# Substitutions in a nanobody against an XRE family transcriptional regulator

A phenylalanine on a helix, with an aspartate one turn away, was the most distinctive residue of the site considered here. The target was an XRE family transcriptional regulator, or possibly one domain of it, and the binder was a 120-residue nanobody. All structures and binding outcomes described here were computed rather than measured.

Target sequence: MQKLTKKQKLRKQELKPKTKLRKERKKHELTTVFMADLIGLKDRRQYEQKESGKAPFHDYEISIISNYFHKTESELFF

Starting nanobody: QVQLQESGGGLVQPGGSLRLSCAASGSTENIRIMGWYRQDPGKGRELVALISRSGAARYAGSVKGRFTISRDNAKNTVYLEMSSLKPEDTAVYYCNALVPSPRSGYREFWGQGTQVTVSS

Predicted starting complex, target first:
């Protein structure tokens, strides 16, 4: 098992699964394809990486999603 | 910036079919999601169907298997094909469109609505 660099360790701590977002998406019966289209991603796997915490959402993506669900960023991402 | 024009509503008997259309005009180049909502008098709007630019669709449970949404991106038009219509489908049907805003959000645009009445 390779040891993470200090920078990678800090980024991992900031990147967590977005479980509140996943719950809200599933409540609305939306696919990850739909979510990728909503925020302008070409590939549903890019969305899936962000929702699972393996990649960050950009600020504009957070704003689009928060607006779409009528929920605050805290309610969905934090 | 986006105007939506619904058409195709009307009176139909139970078991019948209708096709609704919604044409978007104005600043339409970035419409990401279009769809249909419906509203009974005195109630809030409920989702019927949504479709993304690439064709990913979502349906309310009450209409799955009976309604089909489709989208013609070249015409900026969304269609709702309704079959096996029931009296509980009676409502004003509203077209909705989501467009990215300049500062990172979406704006919603709504049509004026078209009446669908299912009655013998």
């Amino acid at each position: 098992m390779q040891k993470l660099t200090k920078k990678q360790k800090l980024r991992k701590q900031e990147l967590k699964p977005k479980t509140k977002l996943r719950k809200e998406r599933k409540k609305h019966e939306l696919t990850t394809v739909f979510m990728a289209d909503l925020i302008g991603l070409k590939d549903r796997r890019q969305y899936e990486q962000k929702e699972s915490g393996k990649a960050p959402f950009h600020d504009y993506e957070i704003s689009i999603i928060s607006n779409y669900f009528h929920k605050t960023e805290s309610e969905l991402f934090f | 910036q986006v105007q939506l024009q619904e058409s195709g509503g009307g009176l139909v008997q139970p078991g019948g079919s209708l096709r609704l259309s919604c044409a978007a005009s104005g600043s339409t180049e970035n419409i990401r999601i279009m769809g249909w909502y419906r509203q009974d008098p005195g109630k809030g709007r409920e989702l019927v169907a949504l479709i993304s630019r690439s064709g990913a669709a979502r349906y309310a449970g009450s209409v799955k298997g009976r309604f089909t949404i489709s989208r013609d991106n070249a015409k900026n038009t969304v269609y709702l094909e309704m079959s096996s219509l029931k009296p509980e489908d009676t409502a004003v049907y509203y077209c909705n469109a989501l467009v990215p805003s300049p500062r990172s959000g979406y704006r919603e645009f709504w049509g004026q609505g078209t009446q669908v009445t299912v009655s013998s």

Residues are numbered sequentially along each chain, not by an antibody scheme. Each round made substitutions in the binding loops (CDR1, CDR2 and CDR3) of the baseline, the best design so far.

Round 1. I33T replaced Ile33 in CDR1, whose contacts were unknown because the starting design could not be placed reliably on the target. With this substitution, binding was expected to decrease relative to the baseline. The variant's placement was also uncertain, so no contact explained the cost of the smaller, more polar threonine.

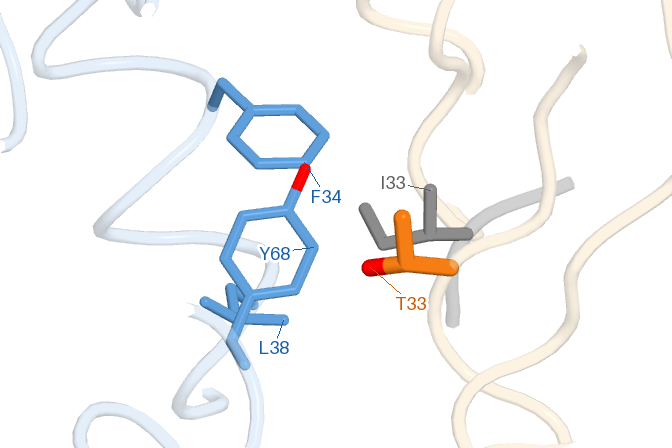
I33T near target Phe34, Leu38 and Tyr68, with the old side chain in gray, the new one in orange and target residues in blue. In every panel, a dashed line is a polar contact in that particular model; the text counts only contacts that most of the models share.

Round 2. A56K+R58I changed Ala56 and Arg58 in CDR2, neither with known partners. Modelled with the target, the variant was seemingly a weaker binder. It found no dependable position, and the effect of adding a charge at one site could not be separated from that of removing one at the other.

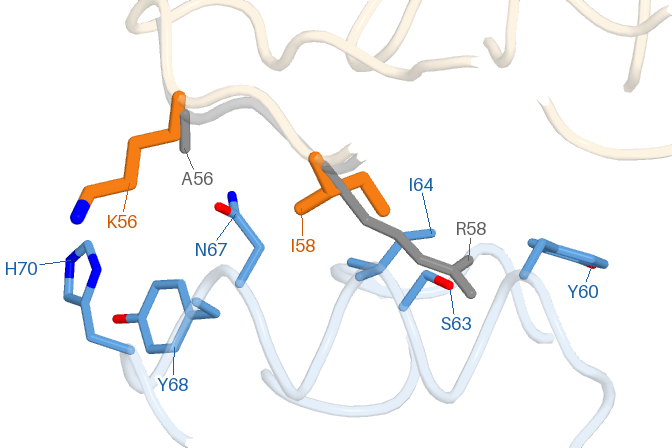
A56K+R58I near target Tyr60, Ile64, Asn67 and Tyr68, with the old binder laid onto the new pose.

Round 3. S104M exchanged Ser104 in CDR3, also without assignable contacts, for a longer, nonpolar methionine. Introducing it left predicted affinity about the same. Met104 made no lasting contact with the target, which may explain the indifference, and the starting design remained the baseline.

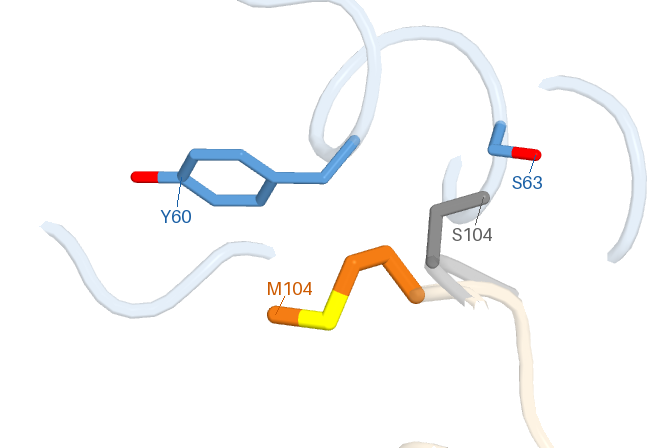
S104M with target Tyr60 and Ser63.

Round 4. S54T added a methyl group to Ser54 in CDR2, whose partners were still undefined. Once this variant was considered, binding was expected to fall below the baseline. Threonine kept the hydroxyl, but without a trustworthy pose the cause remained open.

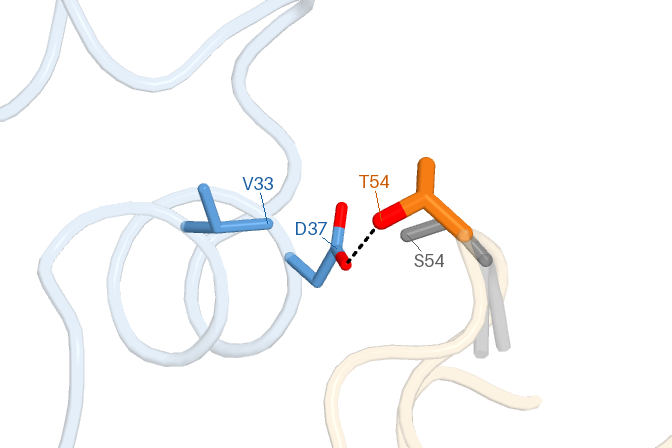
S54T with target Val33 and Asp37.

Round 5. I33A trimmed the still unplaced Ile33 side chain to a methyl group. The modelled variant appeared to bind more weakly. Its orientation was unresolved, although this result and round 1 together suggested a need for nonpolar bulk here.

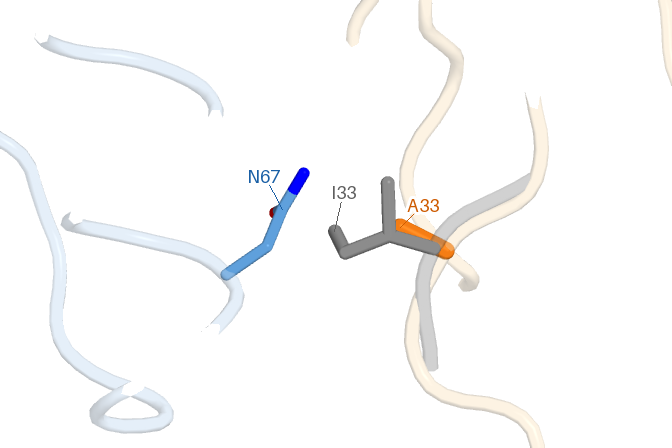
I33A near target Asn67, with the old binder laid onto the new pose.

Round 6. R58K replaced Arg58, which had no established contacts, while keeping its positive charge. Introducing it raised predicted affinity. The complex now had a defined pose, in which Lys58 hydrogen-bonded to the backbone of target His28 and lay against target Leu30. Lysine's compact tip may have fitted there better than arginine's broad guanidinium group. This variant became the baseline.

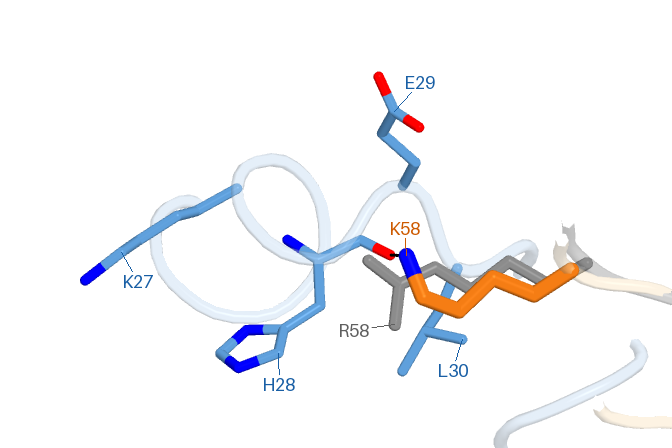
R58K with target Lys27, His28, Glu29 and Leu30.

Round 7. L50Y+S52E changed two CDR2 residues that rested on target Phe34, with Ser52 also touching and hydrogen-bonding to target Asp37. With both in place, binding was expected to drop far below the baseline. The defined pose vanished. Glutamate could have repelled Asp37 and tyrosine could have crowded Phe34, but neither was tested alone.

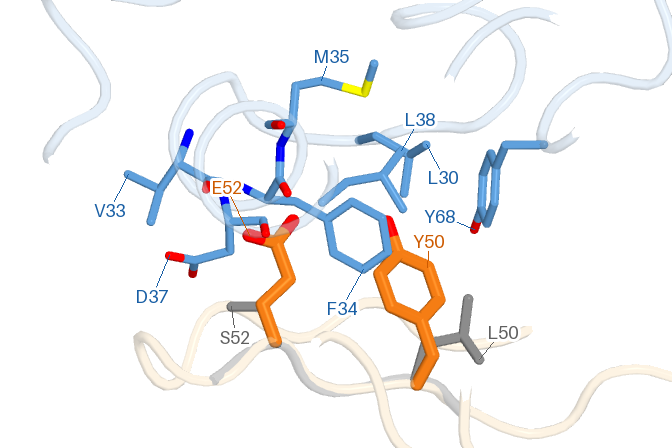
L50Y+S52E laid onto the earlier design's pose, near target Phe34, Asp37 and Leu38.

Round 8. S54H replaced Ser54, which hydrogen-bonded to target Asp37 through both backbone and side chain. In the modelled complex, the variant was seemingly a weaker binder. His54 kept both bonds and also pressed against Asp37, so the contacts did not explain the loss. As with threonine, the larger side chain may have fitted less comfortably.

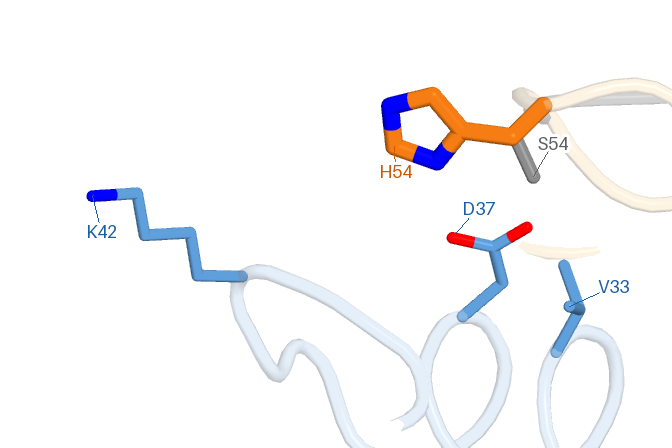
S54H with target Val33, Asp37 and Lys42.

Round 9. S52L put leucine in place of Ser52, which sat against target Phe34 and Asp37 and hydrogen-bonded to the latter. Introducing it sharply lowered predicted affinity. The binder could no longer be placed reliably. Leucine's side chain cannot hydrogen-bond, and it probably forced nonpolar bulk against the aspartate's charge.

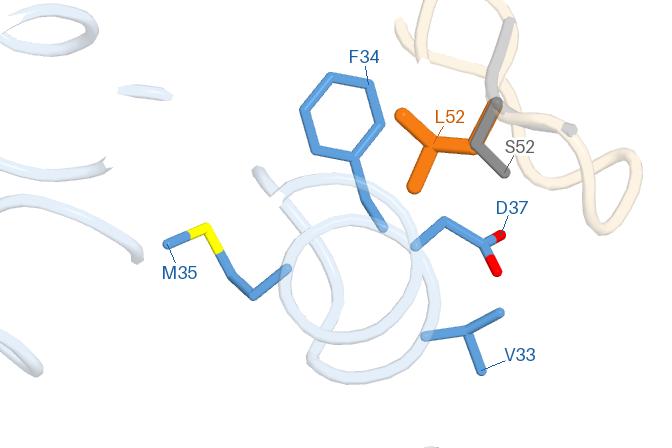
S52L laid onto the earlier design's pose, near target Phe34 and Asp37.

Round 10. Y106P replaced Tyr106 in CDR3, which leaned on target Asn67 and Tyr68. For this variant, binding was expected to stay about level with the baseline. Pro106 touched only Asn67, suggesting that the aromatic ring was dispensable at this stage. The substitution was not carried forward.

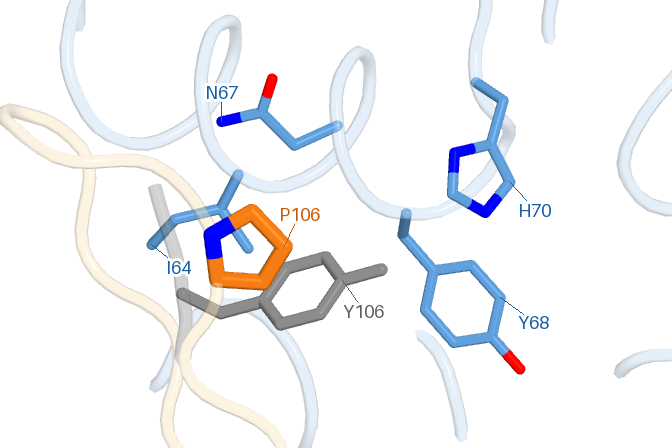
Y106P with target Ile64, Asn67, Tyr68 and His70.

Round 11. A56Y enlarged Ala56, which nestled against target Val33 and Phe34. Modelled with the target, the variant appeared to be a far weaker binder. No reliable pose survived. The likely reason was that CDR2 approached this helix closely enough to admit a methyl group but not an aromatic ring.

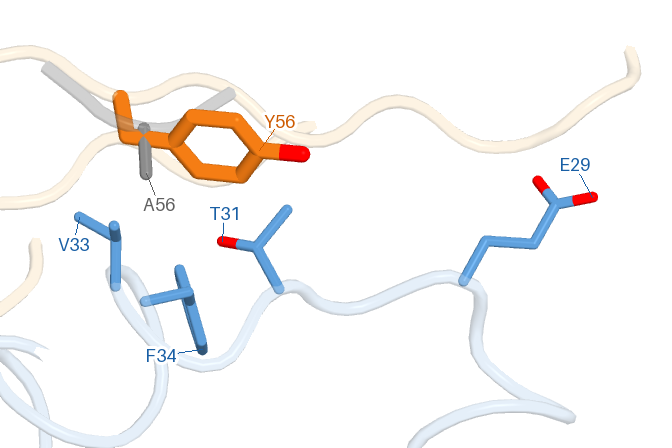
A56Y with target Glu29, Thr31, Val33 and Phe34.

Round 12. P100T+S101T changed Pro100 and Ser101 in CDR3, neither of which contacted the target consistently. Introducing the pair greatly raised predicted affinity. Thr100 hydrogen-bonded to the backbone of target Leu38 and rested on target Ile64, which Thr101 only grazed. Binder Pro102 now met target Tyr60. Meanwhile, binder Arg32 lost its bond to the Leu38 backbone and its contact with target Gly40, and binder Ser104 lost a backbone bond to target Asn67. Exchanging a rigid proline for a hydrogen-bond donor may have let the loop settle differently, although neither substitution was isolated. Both entered the baseline.

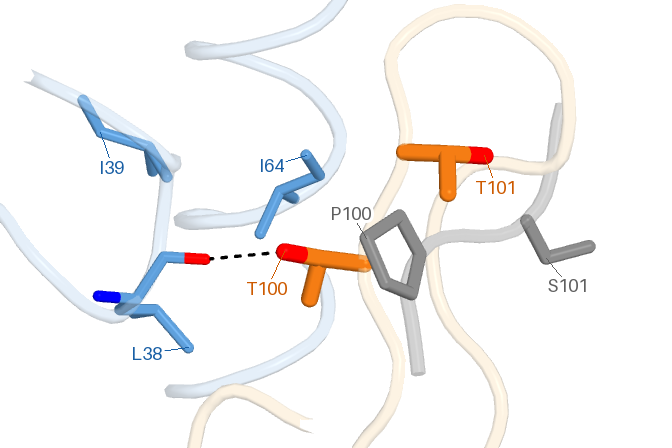
P100T+S101T with target Leu38, Ile39 and Ile64.

Round 13. P102R+Y106L replaced Pro102, which lay on target Tyr60, and Tyr106, which lay on target Asn67 and Tyr68. With this pair, binding was expected to decrease. Arg102 found no stable partner, whereas Leu106 kept the tyrosine's partners and added target Ile64. Binder Thr100 ceded its bond with the target Leu38 backbone to binder Arg32, which left target Asp37, and binder Leu98 lost touch with Leu38. These shifts suggested that CDR3 had moved unfavorably.

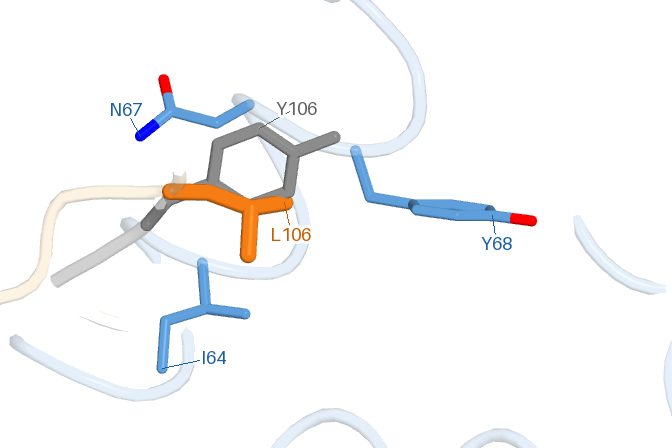
Y106L with target Ile64, Asn67 and Tyr68.

Round 14. S52T+S54V altered both serines that hydrogen-bonded to target Asp37, of which Ser52 also touched target Phe34. The modelled variant was seemingly a much weaker binder. Thr52 preserved the serine's contacts, but Val54 touched Asp37 without bonding to it. Binder Arg32, Ala56 and Leu98 lost contact with target Asp37, Phe34 and Leu38, respectively. The missing hydrogen bonds were a plausible cause, though either branched side chain could have displaced the loop.

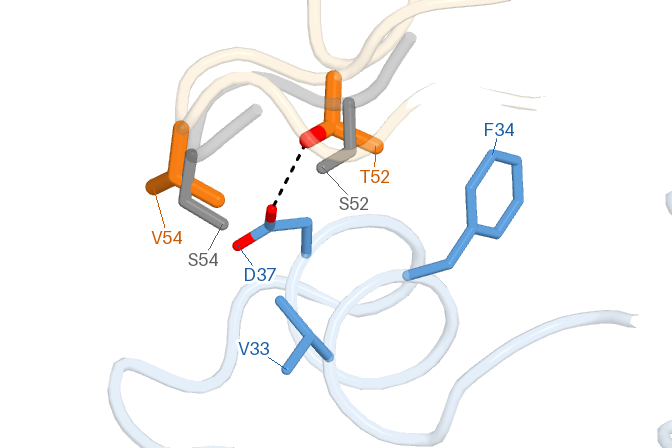
S52T+S54V with target Val33, Phe34 and Asp37.

Round 15. L98I moved the branch point of Leu98, a CDR3 residue touching target Leu38 and Tyr68. Introducing it raised predicted affinity. Ile98 retained only Tyr68, while binder Tyr106 gained contact with target Ile64. The benefit may therefore have been indirect, with the new shape helping the loop sit against the helix. This variant became the baseline.

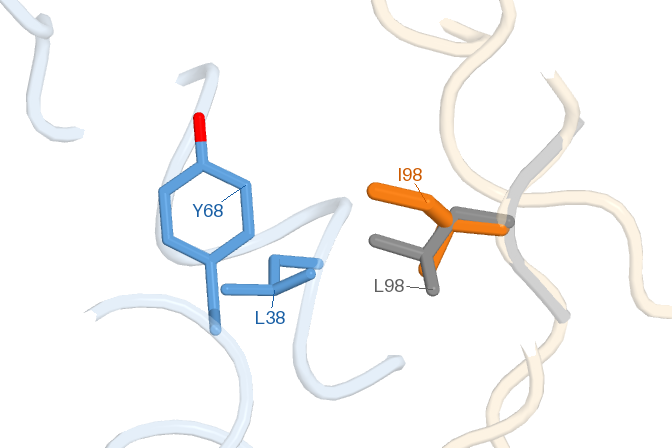
L98I with target Leu38 and Tyr68.

Round 16. Y106V shortened Tyr106, which now spanned target Ile64, Asn67 and Tyr68. Once this variant was considered, binding was expected to decrease relative to the baseline. Val106 kept Ile64 and Asn67 but fell short of Tyr68. Proline had lost that contact without penalty in round 10, so reaching Tyr68 may have mattered only after the intervening CDR3 substitutions.

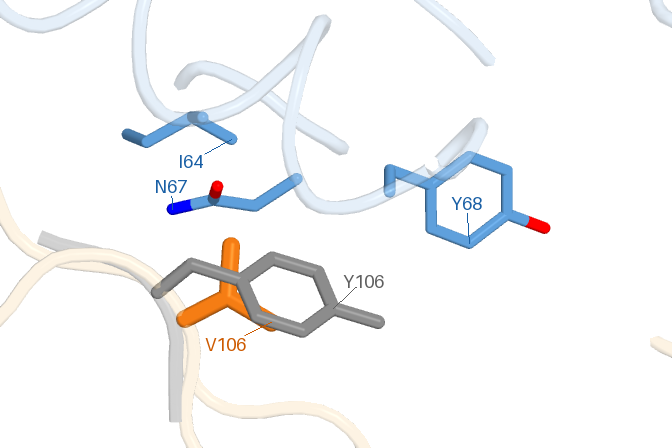
Y106V with target Ile64, Asn67 and Tyr68.

Round 17. Y106L, this time alone, replaced the same tyrosine lying across target Ile64, Asn67 and Tyr68. Modelled in the complex, the variant seemed to bind about as well as the baseline, which was retained. Leu106 reached Ile64 and Tyr68 but not Asn67, suggesting that nonpolar contact with those two sufficed. This also pointed to P102R as the likelier liability in round 13, although the baselines differed.

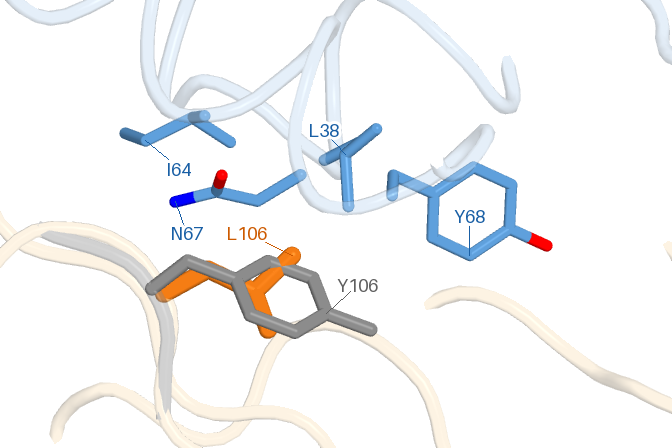
Y106L with target Leu38, Ile64, Asn67 and Tyr68.

Round 18. I33S put serine in place of Ile33, which rested against target Phe34 and Leu38. Introducing it greatly lowered predicted affinity. The variant had no dependable pose. A small polar residue probably left this hydrophobic patch uncovered, a reading consistent with the earlier threonine and alanine results.

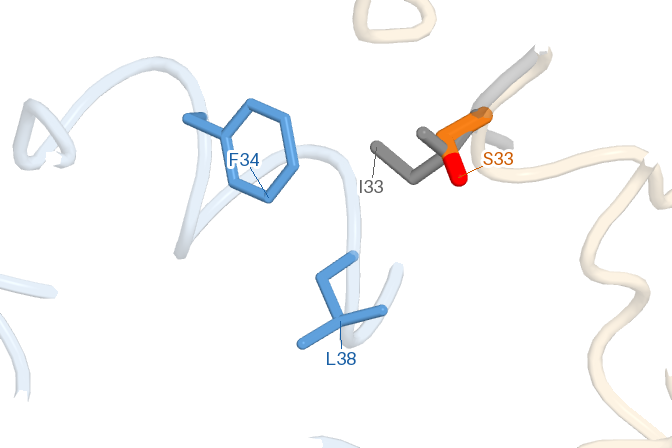
I33S laid onto the earlier design's pose, near target Phe34 and Leu38.

The best design overall came from round 15 and carried R58K+L98I+P100T+S101T. It was predicted to bind far better than the starting nanobody, and its interface was modelled with confidence.

Final nanobody: QVQLQESGGGLVQPGGSLRLSCAASGSTENIRIMGWYRQDPGKGRELVALISRSGAAKYAGSVKGRFTISRDNAKNTVYLEMSSLKPEDTAVYYCNAIVTTPRSGYREFWGQGTQVTVSS

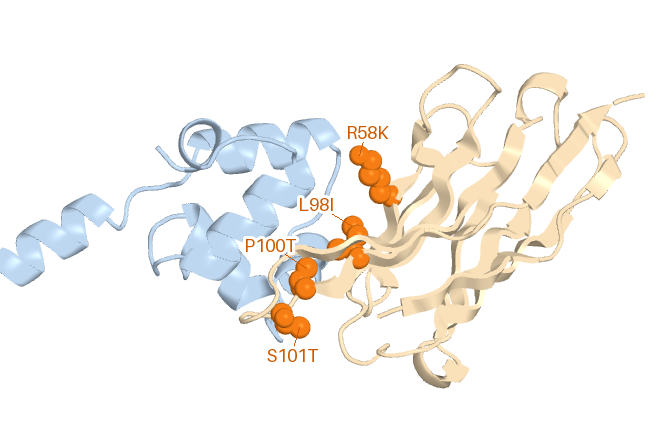
The whole final complex, with the target in pale blue, the binder in pale orange and the R58K+L98I+P100T+S101T side chains as orange spheres.

Taken together, the predictions favored a binder that covered target Phe34 and Leu38 with nonpolar side chains while offering small hydrogen-bond donors to target Asp37. Binder Ile33 supplied the cover, helped by Leu50 and a small Ala56 on Phe34 and by Arg32 lying along Asp37 and Leu38. Binder Ser52 and Ser54 supplied the donors. Beside the neighboring target loop, lysine was preferred to arginine at binder position 58, and framework Lys64, never varied, formed a salt bridge with target Glu29.

In CDR3, the predictions favored isoleucine at 98 against target Tyr68, and the threonine pair at 100 and 101, with Thr100 bonding to the target Leu38 backbone. They also supported keeping Pro102 against target Tyr60, and either tyrosine or leucine at 106 to span target Ile64 and Tyr68. They argued against shrinking binder position 33, enlarging 52, 54 or 56, shortening 106 to valine, or giving up the hydrogen bonds to target Asp37.